# Side-chain replacements in a minibinder for a head decoration protein

A histidine, the only one in the target sequence, sits on a strand of this bacterial head decoration protein. It shares the binding site with a tyrosine, several loops and a threonine-rich strand near the N-terminus.

Target sequence: MAVEATTTLNTTPFVLRGLPEALERSDATLLTDAGRTEDLVQYTVLGKVAATGKYVPLTSVTATDGSSMPAAIYLGSDIAAADISAGDVTGLHILEGDALCDEGKLVLENSLTLATTWASSDATTVYDTMTIRDLFKRIGIRFNDVDYIERA

Starting binder, 64 residues: SIDQEDLNKANEIIEKAKGRRYKVTFKSVDGSVEVHEVKDIDELKRASRGLLITSVEIQILKPA

Computed backbone of the complex, before any changes:
């Protein structure tokens, strides 16, 4: 079979290394949000609503439904706001653990950062002083925030 | 996975040659190579899942 044209795209991966193997799935569900006005972009941090197991963008560190705990990172292509507002989005491709990731590509909504301190509904939880970065360590997700990590 | 920026570039290539067959080669950080024949951008996206990709080569095949 003859080739008419060839194009090569050079890139760097978001997941830099498995620790030892990145925990990905493509069968998660994004919970509908009728008020959504922005697309869900690649590499957005997700929380999980404990009662349903469905994912939402992590937009708050004070929610009491489980969705303030960083639970995954969205790996798929951008999802239109209209699709999110119309209903649940199935087939969600996520990273849920055991990976070293490029923090330069990470997206956090609502002006949150990896340095934002998690807060529960009260100050008695063991997590109240932990950053989002610290909380990701609980599921084995780490970021290239150390001097010895090579970047291309 | 493939970055959205690269996915957009791939889609531009596919849309300009819509109706063709495409041979896509992924190279990964560990030196592994995967070759896939895909018909559209959705198949390219699915084929990229789980890979730590450093290079995406897209070959547009001539009609038979």
């Amino acid at each position: 079979m003859a080739v008419e044209a060839t194009t090569t795209l050079n890139t760097t991966p978001f997941v830099l290394r498995g620790l030892p193997e990145a925990l990905e799935r493509s069968d998660a569900t994004l919970l509908t949000d009728a008020g959504r006005t922005e697309d869900l972009v690649q590499y957005t941090v997700l929380g999980k609503v404990a009662a349903t197991g469905k994912y939402v963008p992590l937009t708050s560190v004070t929610a009491t439904d489980g969705s303030s705990m960083p639970a995954a990172i969205y790996l798929g292509s951008d999802i239109a706001a209209a699709d999110i507002s119309a209903g649940d989005v199935t087939g969600l491709h996520i990273l849920e653990g055991d990976a070293l990731c490029d923090e330069g590509k990470l997206v956090l909504e609502n002006s949150l950062t990896l340095a934002t301190t998690w807060a529960s509904s009260d100050a008695t939880t063991v997590y109240d002083t932990m950053t989002i970065r610290d909380l990701f360590k609980r599921i084995g997700i780490r970021f290239n925030d150390v001097d010895y990590i090579e970047r291309a | 996975s493939i970055d959205q920026e690269d996915l957009n570039k791939a889609n531009e290539i596919i849309e300009k040659a819509k109706g063709r067959r495409y041979k896509v080669t992924f190279k990964s950080v560990d030196g592994s190579v995967e070759v896939h024949e895909v018909k559209d951008i959705d198949e390219l996206k699915r084929a990229s899942r789980g890979l730590l990709i450093t290079s995406v080569e897209i070959q547009i095949l001539k009609p038979a």

Nothing here was measured: all structures and binding outcomes are predictions.

The binder's third strand began paired with the target's N-terminal strand, with its helices and loops making further contacts. Each design was built from and compared with the working design, the best so far. Replacements were carried forward only where stated.

## Arg49Ala and Ile60Leu

Arg49Ala with Ile60Leu greatly reduced predicted binding. The binder's loop residue Arg49 had rested against target His93, while its strand residue Ile60 formed backbone hydrogen bonds with target Glu4 and Ala5. No reliable complex emerged, so the two effects could not be separated.

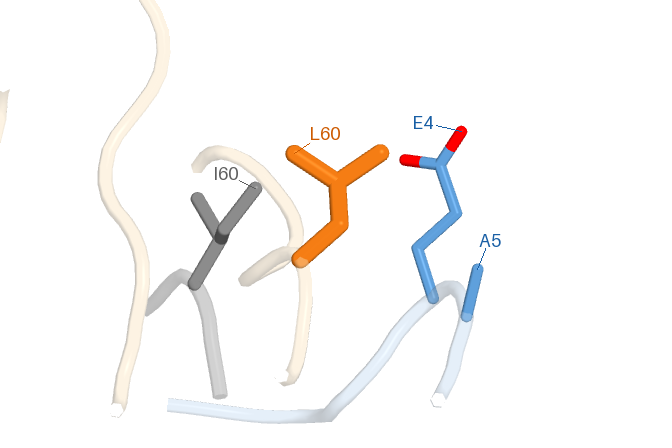
Ile60Leu near target Glu4 and Ala5, with the old side chain gray, the new one orange and target residues blue. In every panel, a dashed line is a polar contact in that particular model; only those that persist from model to model count as bonds in the text.

## Asp6Asn and Ser28Leu

Asp6Asn and Ser28Leu greatly improved predicted binding, giving a new working design. In the first helix, Asp6 had hydrogen-bonded to target Thr11. Neutral Asn6, whose amide can also donate hydrogen bonds, instead bonded to the backbone of target Asn10 and touched Leu9. Binder position 28 made no lasting target contact, though an indirect contribution remained possible.

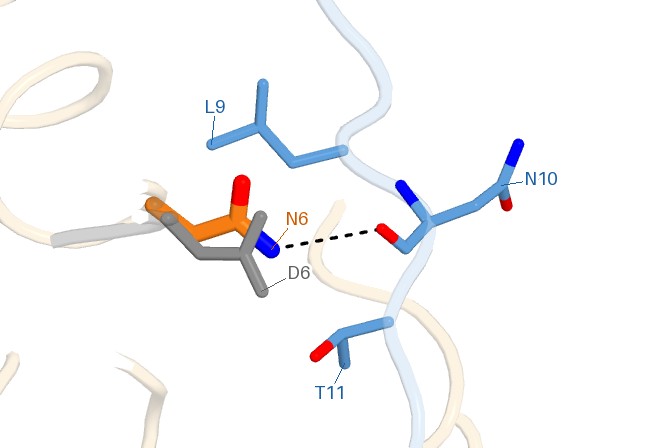
Asp6Asn beside target Leu9, Asn10 and Thr11.

## Gln4Asn and Asn6Arg

Gln4Asn plus Asn6Arg was computed to be highly unfavorable, and the binder's placement became uncertain. Its Gln4 had hydrogen-bonded with target Gln42 and Asp78. A shorter amide may have lacked the reach, or arginine may have been too large for Asn6's place.

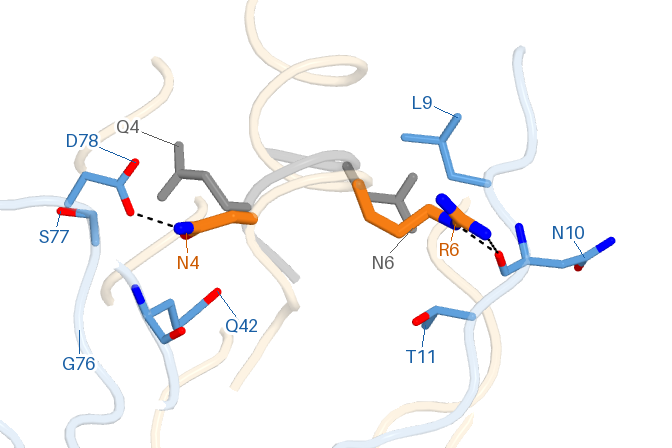
Gln4Asn and Asn6Arg with target Leu9, Asn10, Gln42, Ser77 and Asp78.

## Arg49Gln

Arg49Gln alone sharply reduced predicted binding. Arginine had spanned target Ser26 and His93, whereas glutamine kept only His93, and the binder's Leu52 also left target Pro13. Bridging both residues may have helped seat this loop.

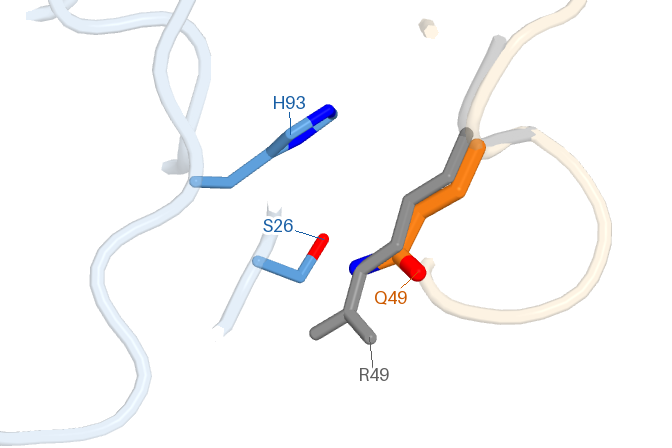
Arg49Gln near target Ser26 and His93.

## Ser1Ile, Ile13Asn and Leu52His

Predicted binding fell steeply with Ser1Ile, Ile13Asn and Leu52His. The binder's Ile1 settled against target Leu75 and His93, and its Asn13 replaced a nonpolar contact to target Thr7 with a hydrogen bond. However, the more polar His52 kept target Val15 but lost Pro13, and binder Asn6 and Arg49 also lost contacts.

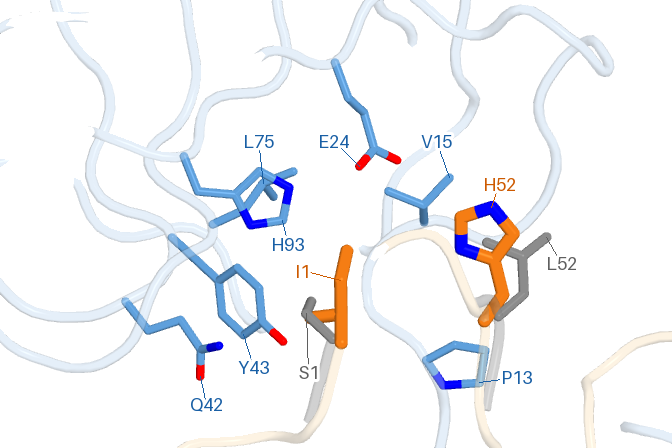
Ser1Ile and Leu52His with target Pro13, Val15, Leu75 and His93.

## Leu44Phe, Leu52Phe and Val56Ile

The combination of Leu44Phe, Leu52Phe and Val56Ile was computed to be very unfavorable, yielding no dependable model. Binder Leu52 had covered target Pro13 and Val15, and binder Val56 had paired with target Leu9. All three side chains grew, so crowding was plausible, including within the binder at position 44.

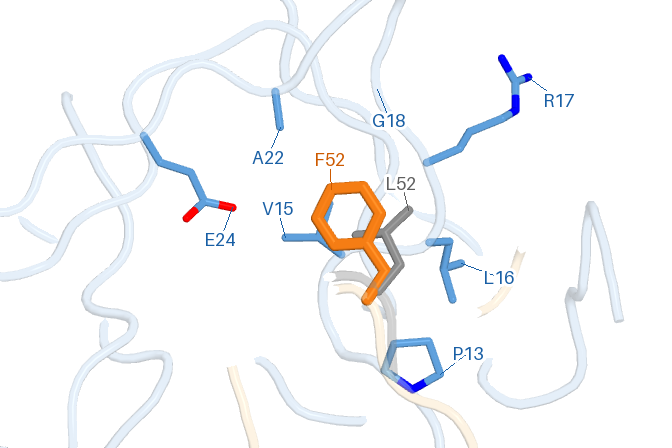
Leu52Phe near target Pro13, Val15 and Arg17.

## Leu52Ile

Leu52Ile improved predicted binding and entered the working design. Isoleucine retained target Pro13 and Val15 and added Arg17 and Leu23, although binder Asp3 lost its links to target Tyr43 and Lys105. Branching nearer the backbone apparently fitted this largely nonpolar patch better at the same size.

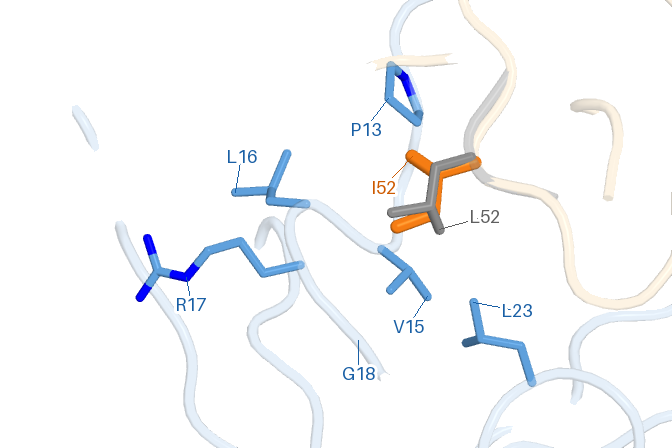
Leu52Ile against target Pro13, Val15, Arg17 and Leu23.

## Arg49Glu

With Arg49Glu, predicted binding was much reduced. Arginine had hydrogen-bonded to target Ser26 and leaned on His93, but the shorter, oppositely charged glutamate held neither. The binder's Leu7 and Lys45 also lost interactions with target Ser77, while its Asp3 regained target Tyr43 and Lys105.

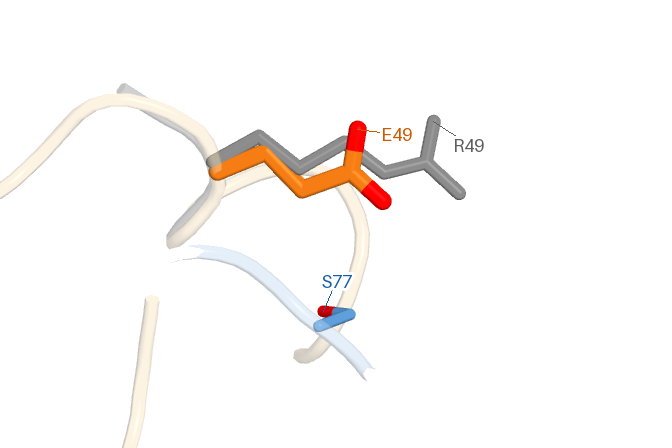
Arg49Glu with target Ser77, the old binder laid onto the new pose.

## Leu7Phe, Ile53Tyr and Ile58Val

Leu7Phe, Ile53Tyr and Ile58Val together caused a large drop in predicted binding. Binder Leu7 had touched target Ser77, binder Ile53 had grazed target Thr11 and Pro13, and binder Ile58 had paired with target Thr7. The new rings may have been too bulky, but the model was too uncertain to tell.

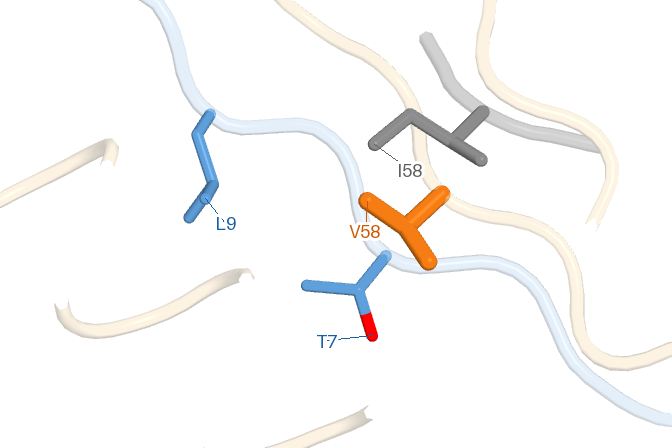
Ile58Val beside target Thr7 and Leu9.

## Lys45Ile, Arg49Glu and Ile60Thr

Lys45Ile, Arg49Glu and Ile60Thr left predicted binding essentially unchanged. In the second helix, Ile45 lost lysine's hydrogen bond to target Ser77, while Thr60 kept the strand pairing without packing against target Ala5. This time binder Glu49 reached both target Ser26 and His93, suggesting that those contacts mattered more than positive charge.

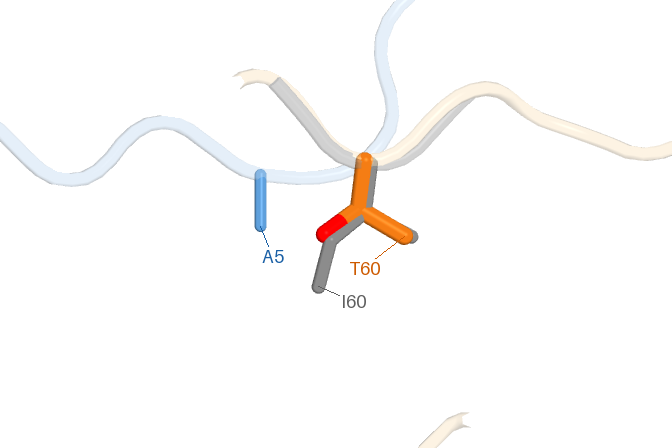
Ile60Thr next to target Ala5.

## Ile52Val and Glu57Pro

Ile52Val with Glu57Pro was computed to be strongly unfavorable, with no trustworthy binding geometry. Valine offered less surface to the target patch around Pro13. Proline, replacing a glutamate that lay against target Thr6, lacks a backbone NH and could have distorted the binder's pairing strand.

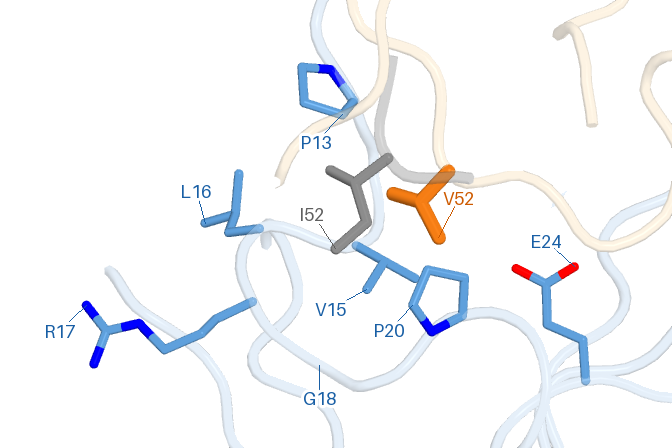
Ile52Val near target Pro13, Val15 and Arg17.

## Val56Leu and Ile60Ala

Val56Leu and Ile60Ala reduced predicted binding substantially. Both kept their backbone hydrogen bonds, and Leu56 added packing against target Leu9, while Ala60 lost it at target Ala5. Since Thr60 had lost that contact in a tolerated design, removing two strand-favoring, beta-branched side chains may be the better explanation.

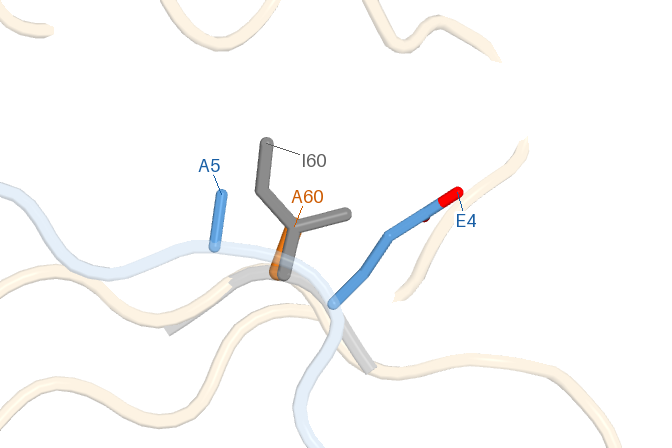
Ile60Ala beside target Glu4 and Ala5.

## Tyr22Phe, Glu57Lys and Gln59Glu

Tyr22Phe, Glu57Lys and Gln59Glu were computed to be favorable, and all joined the working design. Binder position 57 still touched target Thr6, position 59 still touched target Val3 and Thr6, and position 22 stayed off the interface. Binder Gly50 gained a backbone hydrogen bond to target Glu24, but the replaced residues' own contacts did not explain the gain.

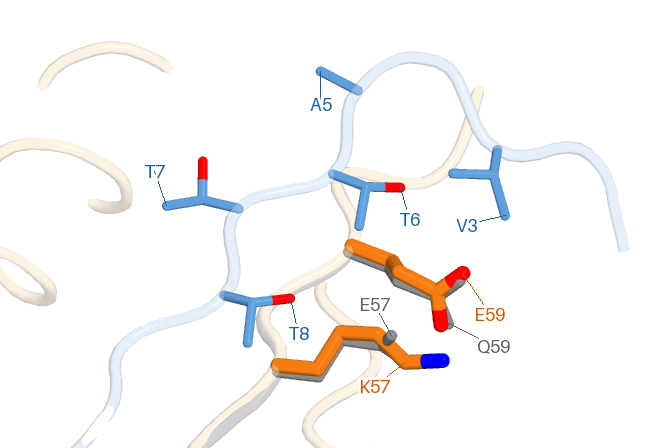
Gln59Glu and Glu57Lys along target Val3, Thr6 and Thr8.

## Ser1Asn, Lys57Arg and Glu59Pro

Predicted binding was heavily reduced by Ser1Asn, Lys57Arg and Glu59Pro. Binder Asn1 added hydrogen bonds to target Tyr43 and Leu75, and Arg57 stayed on target Thr6. Pro59 lost Thr6, however, and binder Arg20 lost its salt bridge to target Glu4, possibly because proline strained the strand.

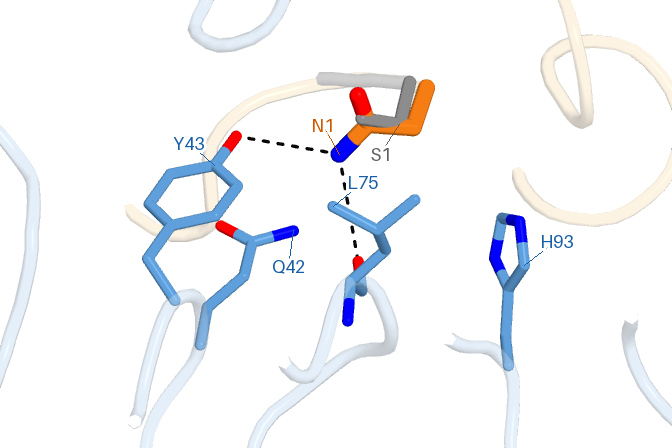
Ser1Asn near target Gln42, Tyr43, Leu75 and His93.

## Gln4Lys and Ile13Leu

Gln4Lys and Ile13Leu lowered predicted binding by a wide margin. Lys4 formed a salt bridge with target Asp78 but gave up glutamine's hydrogen bond to that residue's backbone and its contact with target Ser77. Leu13 still touched target Thr7. Charge pairing may have been a poor substitute for the amide's fit.

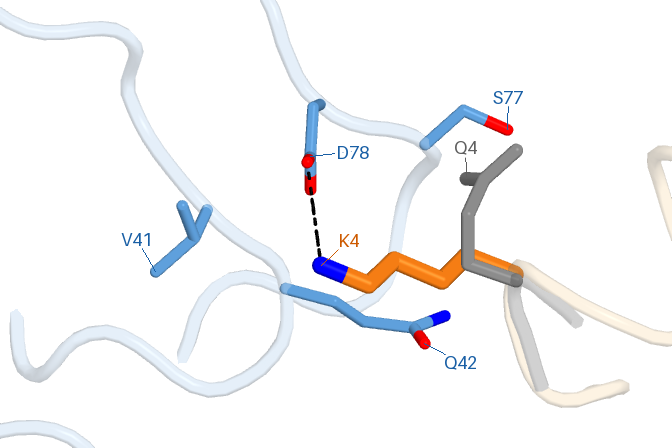
Gln4Lys with target Gln42, Ser77 and Asp78.

## Ile13Thr and Lys23Met

Ile13Thr plus Lys23Met reduced predicted binding. The smaller Thr13 scarcely reached target Thr7, and Met23, on the binder's first strand, lost lysine's contact with target Met1. Either loss could have loosened the hold on the target's N-terminal segment.

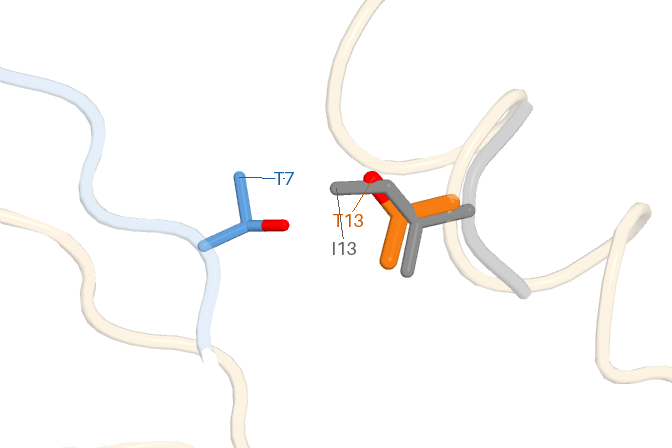
Ile13Thr beside target Thr7.

## Asp3Thr, Gln4Val and Lys57Glu

Asp3Thr, Gln4Val and Lys57Glu were computed to be highly unfavorable, leaving the complex poorly defined. Binder Asp3 had hydrogen-bonded to target Thr11, and valine could not reproduce Gln4's side-chain hydrogen bonding at the target's Asp78 loop. Earlier working designs had carried Glu57, making it a less likely cause.

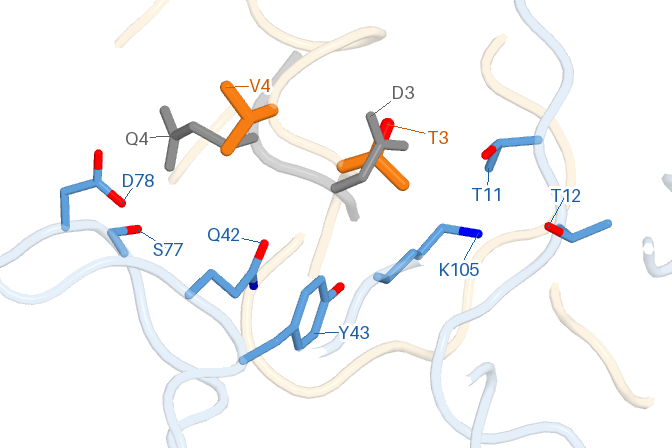
Gln4Val and Asp3Thr near target Thr11, Gln42, Ser77 and Asp78.

## Ile2Val and Lys57Asp

Predicted binding was reduced with Ile2Val and Lys57Asp. Val2 preserved the backbone hydrogen bond to target Gln42. Short Asp57 left target Thr6 and hydrogen-bonded to Thr8, while binder Gly50 lost its bond to target Glu24. Aspartate's weak preference for strands may have contributed.

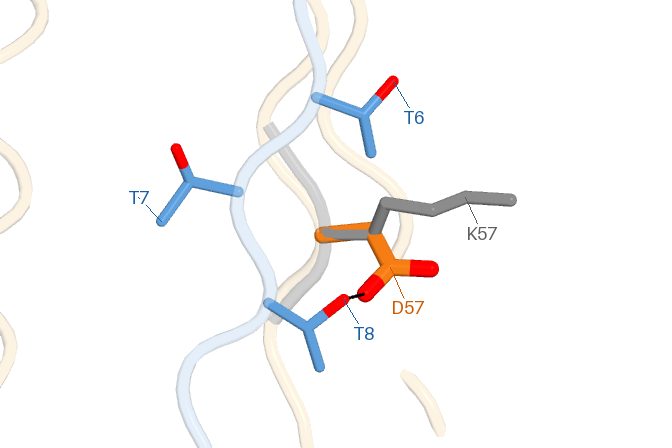
Lys57Asp with target Thr6, Thr7 and Thr8.

## Asp3Thr, Ile52Phe and Val56Phe

Asp3Thr, Ile52Phe and Val56Phe severely reduced predicted binding, and no credible pose remained. Rings may have crowded the places where binder Ile52 met target Pro13, Val15 and Arg17 and binder Val56 paired with target Leu9. The Asp3 replacement could also have contributed.

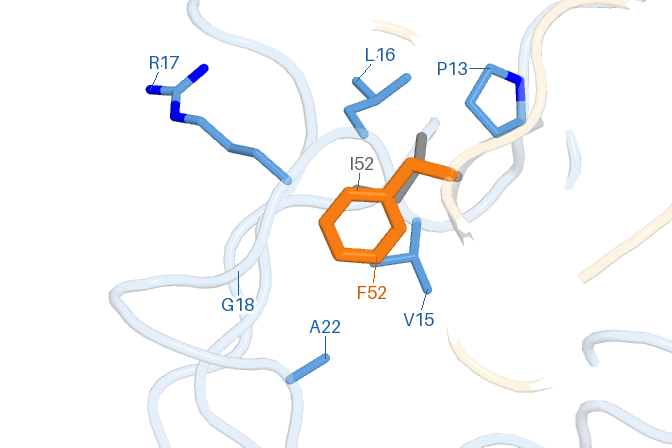
Ile52Phe near target Pro13, Val15 and Arg17.

## What the predictions favor

The best design carried Asp6Asn, Tyr22Phe, Ser28Leu, Leu52Ile, Glu57Lys and Gln59Glu. Its interface was modelled confidently, and its predicted binding was greatly improved over the start.

Final binder: SIDQENLNKANEIIEKAKGRRFKVTFKLVDGSVEVHEVKDIDELKRASRGLIITSVKIEILKPA

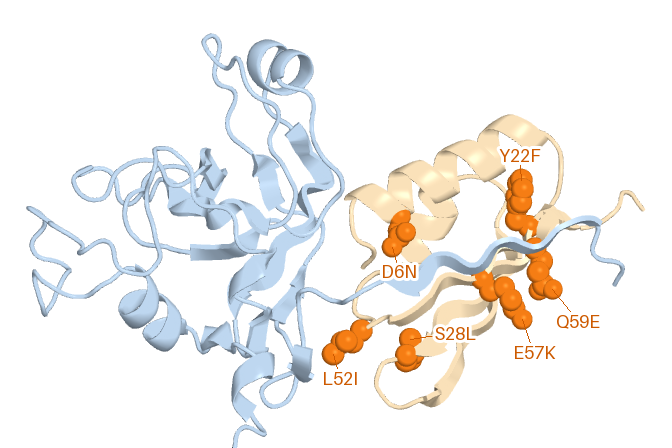
The final complex, with the target pale blue, the binder pale orange and side chains differing from the start as orange spheres.

The predictions favor a binder strand whose positions 54, 56, 58, 60 and 62 pair with the target backbone from Ala2 to Thr11. Beta-branched residues suited 56, 58 and 60, with long polar side chains at 57 and 59 lying over target Thr6. Isoleucine was the preferred fit at binder position 52, against target Pro13, Val15 and Arg17.

Around that strand, the models favor binder Gln4 at the target's Ser77–Asp78 loop, Asn6 at target Asn10, and Ile13 over target Thr7. Binder position 49 appears to need a side chain reaching both target Ser26 and His93, which arginine did most consistently.

The predictions argue against proline in the pairing strand, rings at binder positions 52 and 56, and replacing Gln4, although those changes were tested only in combinations. New hydrogen bonds or salt bridges often failed to improve predicted binding when established contacts were lost.